# Shaping a nanobody against a Bacillales HEPN domain-containing protein

The target is a HEPN domain-containing protein from Bacillales.

Target sequence: MKYEAKDIYNTANSFLAASNALNQKLSETNDVGTYIAPIITNAAFSIELYLKCIYLIENKKPAPNIHQLDKLYKGLSDESKAVIEVIYNVLIIQSGTDMAMKEKVPETNLDLDSVLKGMSSAFINWRYSFEKRFTGFAGSGPLINALKSRIKILEPGWEH

Starting nanobody: QVQLQESGGGLVQAGGSLRLSCAASGRTSSILATGWFRQAPGKEREFVAAVIFGNGKTYNADSVKGRFTISRDNAKNTVSLQMNSLKPEDTAVYYCAAIADTDDDTYIFDYWGQGTQVTVSS

A model of the two together, with the target as the first chain:
């Protein structure tokens, strides 16, 4: 069976849409206990798929079958890593997330590597503290948008 | 809208130095990041360096680390690329590019200059 990068991209978009729909439901109900875990898990899986999509586009072969987002990211080309990191940091600054989190938790680290590692724990909850997962989730929106922006550069003809 | 113009390209011997400049005009206050890309004949365009305006952090491709330095001059609305220890492999057209804050919510390198030729002879 051949994996096509566009199929991976469409699947990533589906899991992002699922996470967003659940986040809307959380906003309406305030039922954190019901919704937060699947919100984080679906967001993390969308990120995994976006990373694997970029890898396939650039390497013409499937990414490694792993869930560690930081390792998938390190496997991307130097150009992709540099461009994603630039866009991610622009978005973190524009959103004000870094300032808001540092007021509450001064040791907050929204460096891209820390967010990737924090979001990796969404599949393996039993290994990471809730604090790391929560901090990683705060950076997930900017990360997702940076990944999608890189895919738009690589495949401008896809519907975005 | 933002316009970018590169300058400072030319012919230089291996081991030499050049300084490229990227002058921005138009709605320059909307610029969030400026970067340099390069394209050699028959090759894909590749990232060289970038600076983020909000925090001053810089990024360099591994192929140019330790040799190229990107810097920003707010007063002149310019971003410069200092290129030292040049090699024939650095021969390319160098493009300045920018990410700007726009109403379309797309934060990518959408603004490009026309390019400046750098040729490194052996």
């Amino acid at each position: 069976m051949k994996y096509e990068a566009k199929d991976i991209y469409n699947t990533a978009n589906s899991f992002l849409a699922a996470s967003n729909a659940l986040n809307q439901k959380l906003s309406e109900t305030n039922d954190v206990g019901t919704y937060i875990a699947p919100i984080i898990t679906n967001a993390a899986f969308s990120i995994e798929l976006y990373l694997k999509c970029i890898y396939l586009i650039e390497n013409k072969k499937p990414a490694p079958n792993i869930h560690q987002l930081d390792k998938l990211y390190k496997g991307l080309s130097d150009e992709s890593k540099a461009v994603i990191e630039v866009i991610y940091n622009v978005l973190i600054i524009q959103s004000g997330t870094d300032m808001a989190m540092k007021e509450k938790v001064p040791e907050t680290n929204l460096d891209l590597d820390s967010v990737l590692k924090g979001m990796s724990s969404a599949f393996i909850n039993w290994r990471y503290s809730f604090e790391k997962r929560f901090t990683g989730f705060a950076g997930s929106g900017p990360l997702i948008n940076a990944l999608k922006s890189r895919i738009k550069i690589l495949e401008p003809g896809w519907e975005h | 809208q933002v316009q970018l113009q590169e300058s400072g390209g030319g012919l230089v011997q291996a081991g030499g130095s050049l300084r490229l400049s990227c002058a921005a005009s138009g709605r320059t206050s909307s610029i969030l990041a400026t970067g340099w890309f390069r394209q050699a004949p028959g090759k894909e365009r590749e990232f060289v360096a970038a600076v983020i305006f909000g925090n001053g952090k810089t990024y360099n491709a591994d192929s140019v680390k330790g040799r190229f330095t990107i810097s920003r001059d707010n007063a002149k609305n310019t971003v410069s690329l200092q290129m030292n220890s040049l090699k024939p492999e650095d021969t390319a057209v160098y493009y300045c590019a920018a990410i700007a804050d726009t109403d379309d919510d797309t934060y990518i390198f959408d603004y490009w200059g026309q390019g400046t030729q750098v040729t490194v002879s052996s």

All structures and binding effects here are computed predictions, and none has been tested by experiment.

## CDR3 and CDR1 contacts

In the nanobody's CDR3 loop, Y107 rests on target L91, I108 rests on target S149, and F109 grazes target V86. Does Y107L/I108T/F109Y reduce predicted binding? No, it increases it, and this design becomes the template for further mutations.

All three positions keep their partners, while target S149 gains a backbone hydrogen bond with binder L107 and packing from binder T106. The loop may be seated more closely, though no single mutation can take the credit.

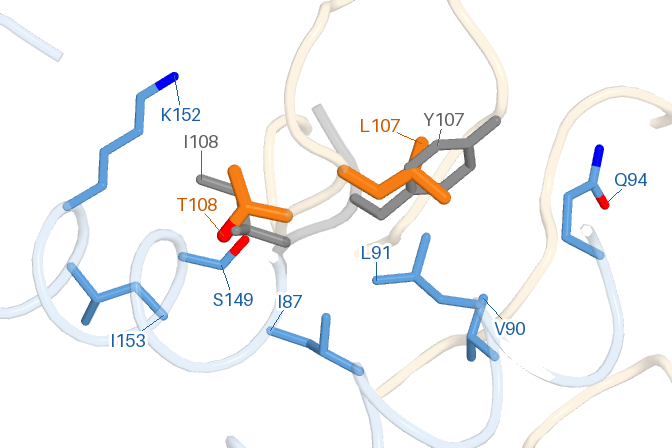
Y107L and I108T, with old side chains in gray, new ones in orange, and target residues including L91 and S149 in blue. Only one of the repeated predictions is pictured each time, with dashes for its possible hydrogen bonds; some don't hold up in repeat predictions, and the text doesn't count them.

Over in CDR1, binder L32 lies against target V90 and Q94. Can I order L32N without expecting to lose binding? No, predicted binding drops, so the template stands. The asparagine still meets target V90 but not Q94, and binder I52 loses target N89. A polar amide is probably a poorer cover for this patch than leucine.

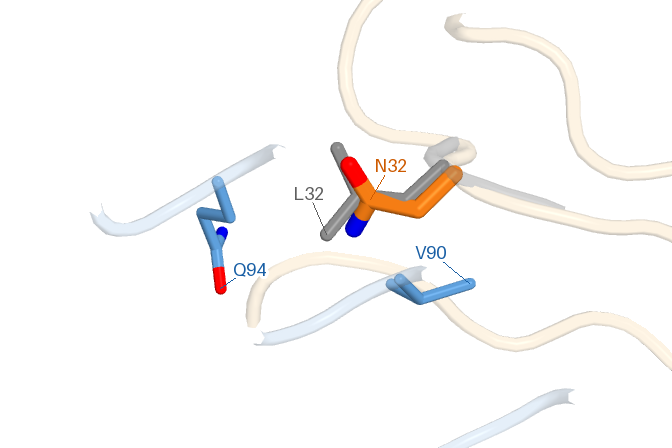
L32N beside target V90 and Q94.

Binder T108 sits against target S149. Can the T108Q variant out-bind the template in the model? No, it falls far short. The nanobody has no reliable pose, so there are no new contacts to inspect. Perhaps this spot suits a compact, branched side chain better than a long, flexible one.

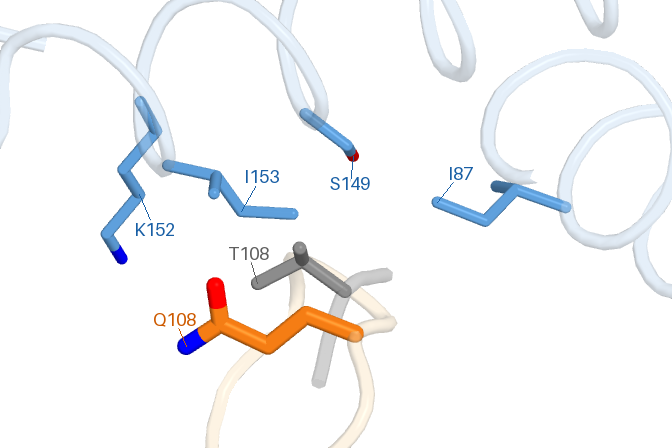
T108Q with target I87, S149, K152 and I153.

## CDR2 and its neighbors along the target helix

Binder Y59 lies on target E85 and V86 and hydrogen-bonds to target N89. Binder D101 hydrogen-bonds to target Q94, and binder L107 holds target L91 and S149. Would ordering Y59F/D101L/L107R give me a better predicted binder than I have now? No, a much worse one.

Binder F59 and L101 still touch the target, but their side chains cannot form hydrogen bonds. Binder R107 only brushes target Q94, and binder T106 leaves target S149. Placing a charge where two leucines met may be costly, but the three effects cannot be separated.

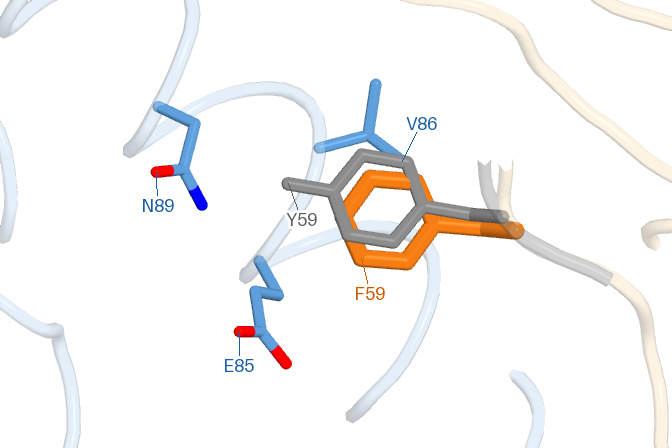
Y59F beside target E85, V86 and N89.

Binder G54, D105 and Y109 make only glancing contact with target I93, N145 and V86, respectively. If G54E/D105I/Y109S were adopted, would the model favor keeping it? No, predicted binding declines sharply, and no dependable pose emerges. Such light contacts do not explain the loss, which might instead reflect altered loop shapes.

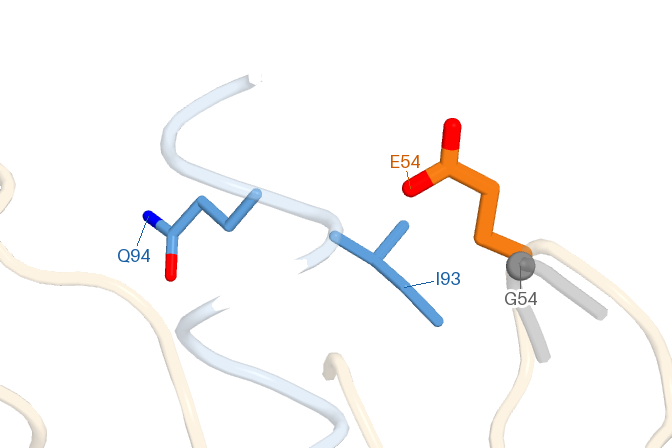
G54E near target I93 and Q94.

Binder A33 skims target V90, binder I52 nestles against target V86, N89 and V90, and binder N55 leans on target I93. Does A33V/I52V/N55I reduce modeled binding? Yes, it reduces it greatly, leaving the nanobody's placement uncertain. All three new side chains are hydrophobic, like much of this surface, so the trouble may be their shape.

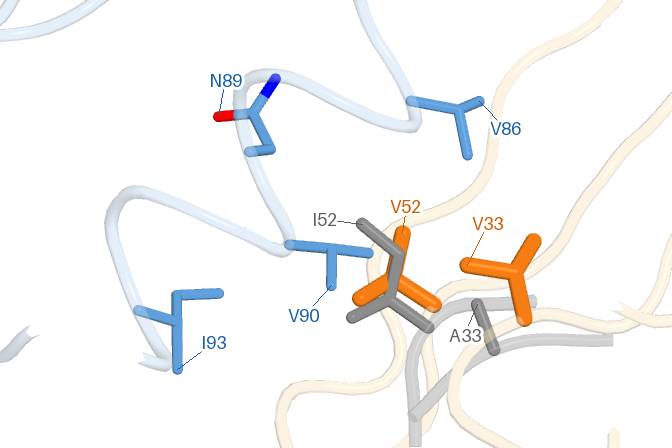
I52V and A33V with target V86, N89, V90 and I93.

The small binder residue A50 tucks against target V86. Can I order A50I and expect binding to survive intact? No, binding is predicted to drop.

The isoleucine finds no stable target contact. Binder K57 and Y59 gain a salt bridge and a hydrogen bond to target E85, and binder L107 reaches target I87. However, binder F47 loses its backbone hydrogen bond to target E79, and binder I52 and N55 come off target V90 and I93. The added bulk seems to shift the whole fit.

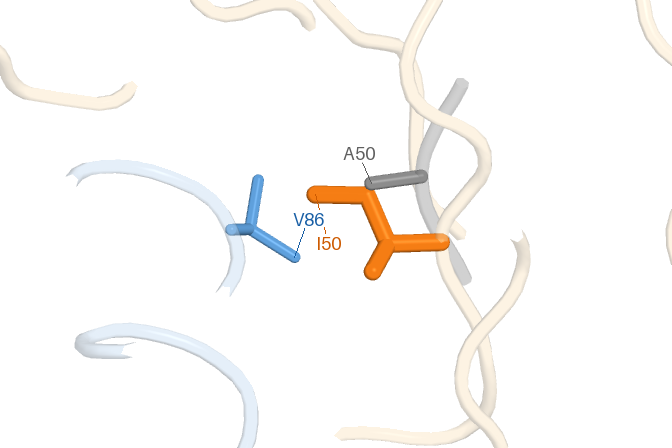
A50I next to target V86.

Binder Y59 engages target E85, V86 and N89, while binder D105 and Y109 just reach target N145 and V86. Can Y59W/D105N/Y109R beat the template's predicted binding? No, it falls well behind, with no trustworthy pose. The larger ring or the new positive charge could be responsible, but neither is tested alone.

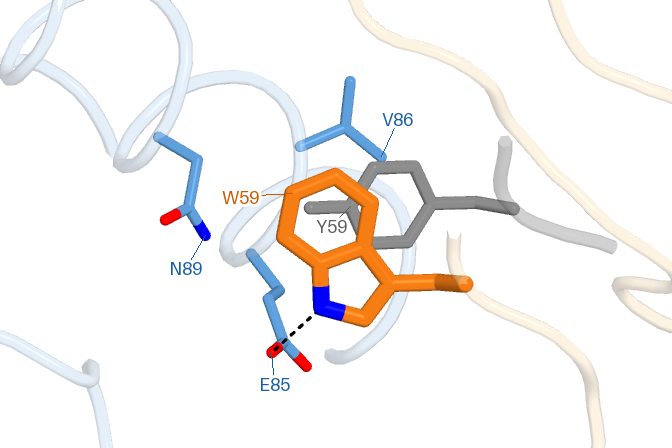
Y59W with target E85, V86 and N89.

Binder L32 covers target V90 and Q94, binder K57 has no steady partner in the template, and binder L107 meets target L91 and S149. Would ordering L32Y/K57D/L107R give me a better binder in the model? No, a worse one.

The tyrosine keeps both contacts, and the aspartate finds no stable partner. The arginine loses target L91 and only grazes S149, while binder D101 loses its hydrogen bond to target Q94. Arginine again looks like a poor substitute for leucine here, although it again has company.

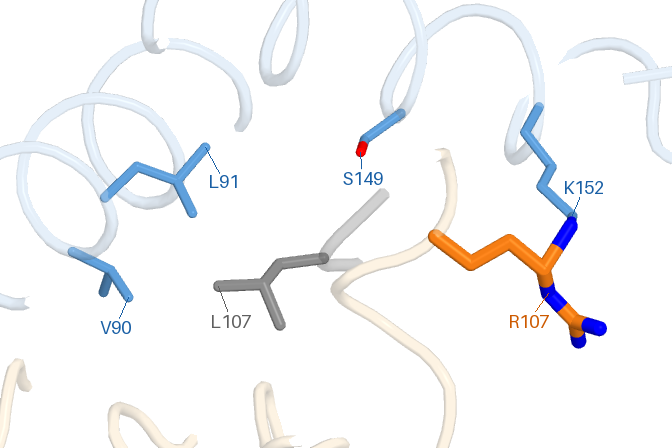
L107R among target V90, L91, S149 and K152.

Binder A50 offers target V86 just a methyl group. If A50Y were adopted, would it be worth keeping for predicted binding? No, modeled binding declines steeply.

The tyrosine lies on target E85 and V86 and hydrogen-bonds to E85. But binder Y59 loses its packing on those same residues, and binder F47 loses its backbone bond to target E79. As with isoleucine, a bigger residue appears to dislodge its neighbors.

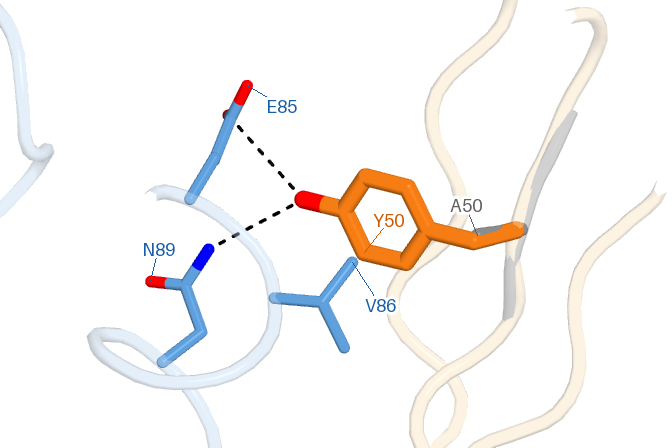
A50Y with target E85, V86 and N89, the old binder overlaid on the new pose.

Binder I52 spans target V86, N89 and V90, while binder D105 and Y109 lightly touch target N145 and V86. Does I52P/D105P/Y109E reduce predicted binding? Yes, severely, and the model cannot place the nanobody with confidence. Proline restricts the backbone and removes its amide hydrogen, so two of them may distort the loops. The glutamate could also contribute.

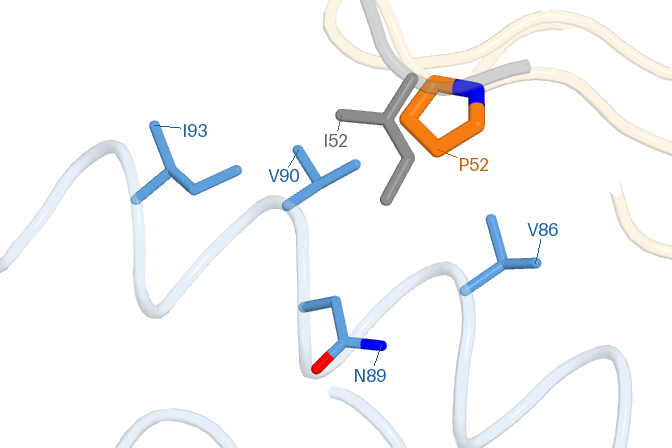
I52P beside target V86, N89, V90 and I93.

## The loops around target V90 to Q94

Binder L32 rests on target V90 and Q94, binder N55 rests on target I93, and binder D101 hydrogen-bonds to target Q94. Can I order L32F/N55V/D101Y without worrying about a predicted loss? No, binding is expected to drop a long way. No convincing pose remains. Two new rings near target Q94 might crowd each other, but that is only a guess.

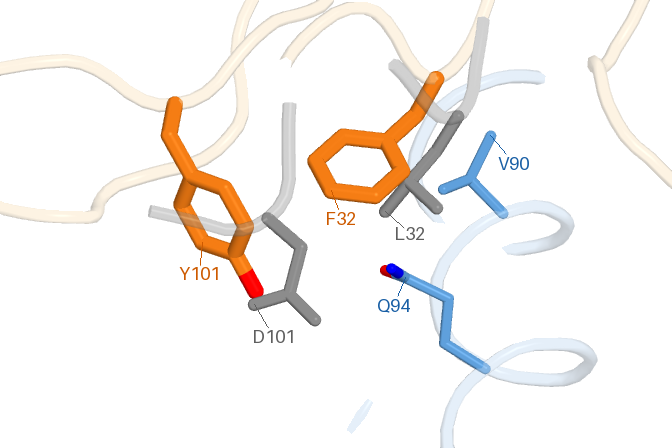
L32F and D101Y near target V90 and Q94.

Binder T106, L107 and T108 all meet target S149, and the leucine also presses on target L91. Can T106D/L107Y/T108I out-bind the template in the model? No, it falls far short.

The isoleucine now lies on target L91, while the aspartate only brushes target N145 and the tyrosine skims target K148 and H160. CDR3 appears to have slid out of place. Two of these mutations restore starting residues, so the slip may reflect the new aspartate or the combination.

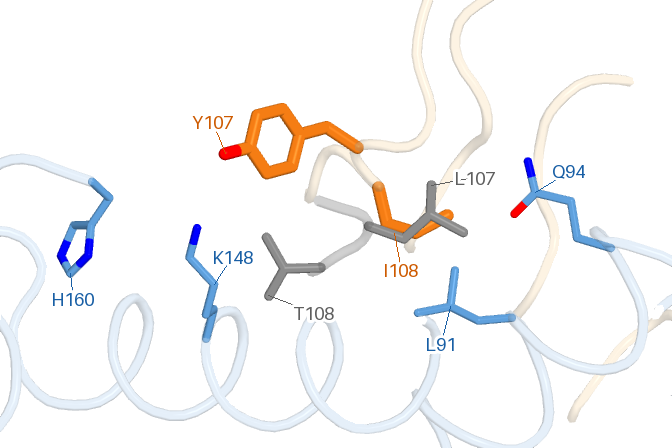
L107Y and T108I with target L91, Q94, K148 and H160, the old binder overlaid on the new pose.

Binder L32 contacts target V90 and Q94, binder G54 grazes target I93, and binder Y59 engages target E85, V86 and N89. Would ordering L32D/G54T/Y59W give me a better predicted binder? No, a far worse one.

The aspartate keeps target V90 and hydrogen-bonds to Q94, and the threonine still grazes target I93. The tryptophan touches the tyrosine's old partners without the hydrogen bond. These contacts do little to explain so large a loss, though partly burying a charge against valine may be expensive.

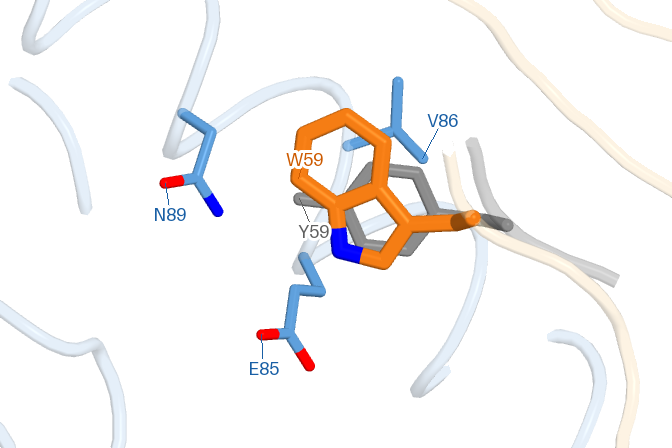
Y59W alongside target E85, V86 and N89.

Binder L32 sits on target V90 and Q94, binder N55 sits on target I93, and binder K57 lacks a stable contact. If L32T/N55I/K57H were adopted, would the prediction support keeping it? No, computed binding declines heavily, and the pose is unresolved. Threonine may be too short to replace leucine, but the other mutations are suspects too.

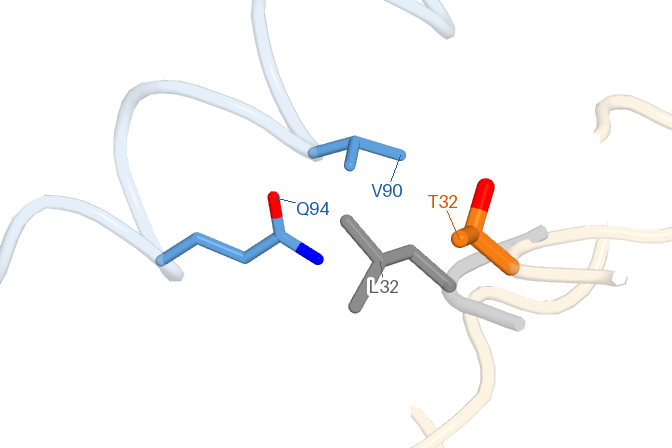
L32T beside target V90 and Q94.

## The surfaces around target S149 and E85

Binder T106 rests against target S149. Does T106I reduce predicted binding? No, it increases it, and this design becomes the template.

The isoleucine spreads across target N145, K148, S149 and K152, and binder T108 gains target K152 and I153. Lysines have long hydrocarbon stems beneath their charged tips, so this polar-looking patch probably offers good packing to a larger hydrophobic side chain. Because the mutation comes alone, the gain belongs to it.

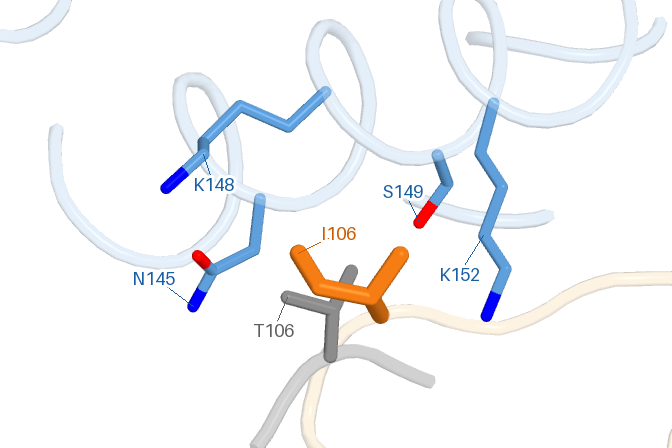
T106I among target N145, K148, S149 and K152.

In this template, binder Y59 lies on target E85 and V86 and hydrogen-bonds to target N89. Binder A100 has no steady partner, and binder D105 rests on target N145. Can I order Y59K/A100G/D105Q without expecting to lose binding? Yes, predicted binding improves, and all three mutations are carried forward.

The lysine runs along target A82, E85 and V86 and forms a salt bridge with E85, which plausibly makes up for the lost hydrogen bond. The glutamine meets target L91, and the glycine has no stable contact. Binder F47 trades its packing on target E79 for V86. The salt bridge is an appealing explanation, but the improvement belongs to the group.

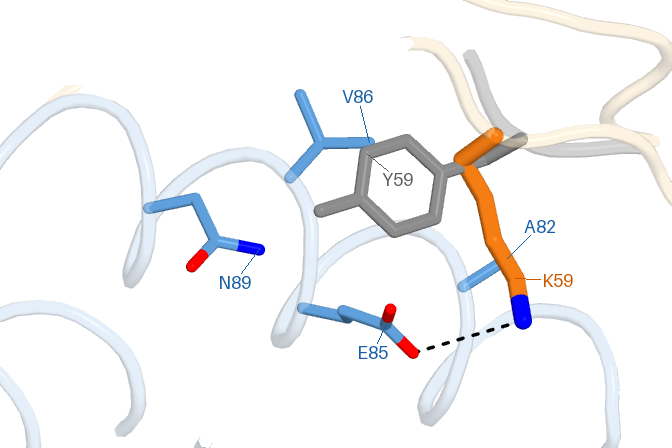
Y59K with target A82, E85, V86 and N89.

## The whole interface

The best design carries Y59K/A100G/D105Q/T106I/Y107L/I108T/F109Y. It is predicted to bind far better than the starting nanobody, and its interface is modeled with confidence.

Final nanobody: QVQLQESGGGLVQAGGSLRLSCAASGRTSSILATGWFRQAPGKEREFVAAVIFGNGKTKNADSVKGRFTISRDNAKNTVSLQMNSLKPEDTAVYYCAAIGDTDDQILTYDYWGQGTQVTVSS

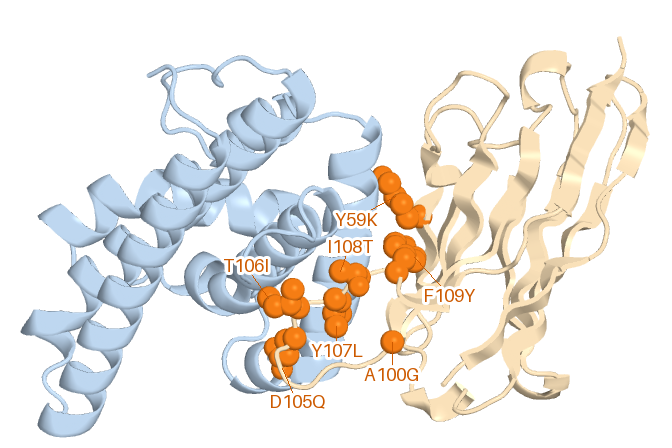
The final complex, with the target in pale blue, the binder in pale orange, and side chains that differ from the start as orange spheres.

The predictions favor a binder that covers two helical stretches of the target, E79 to Q94 and N145 to I153. CDR3 bridges them. Binder L107 supplies an aliphatic side chain for target I87, V90 and L91, plus a backbone hydrogen bond to target S149. On either side, hydrophobic binder I106 covers the patch around target K148, and compact binder T108 meets target K152 and I153.

Along the first stretch, the models favor aliphatic binder L32 and I52 around target V90, and a small residue at binder position 50 against target V86. Binder N55 and Q105 add packing on target I93 and L91. Polar links complete the fit: binder K59 pairs with target E85, binder D101 hydrogen-bonds to target Q94, and framework F47 makes a backbone bond to target E79 while resting on target A82 and V86.

The clearest things to avoid in the binder, judging from single mutations, are bulk at 50, asparagine at 32 and glutamine at 108. Arginine at 107, prolines in the loops and nonaromatic residues at 109 also appear only in losing designs, though always alongside other changes. Overall, the predictions favor new contacts that leave the surrounding packing largely in place.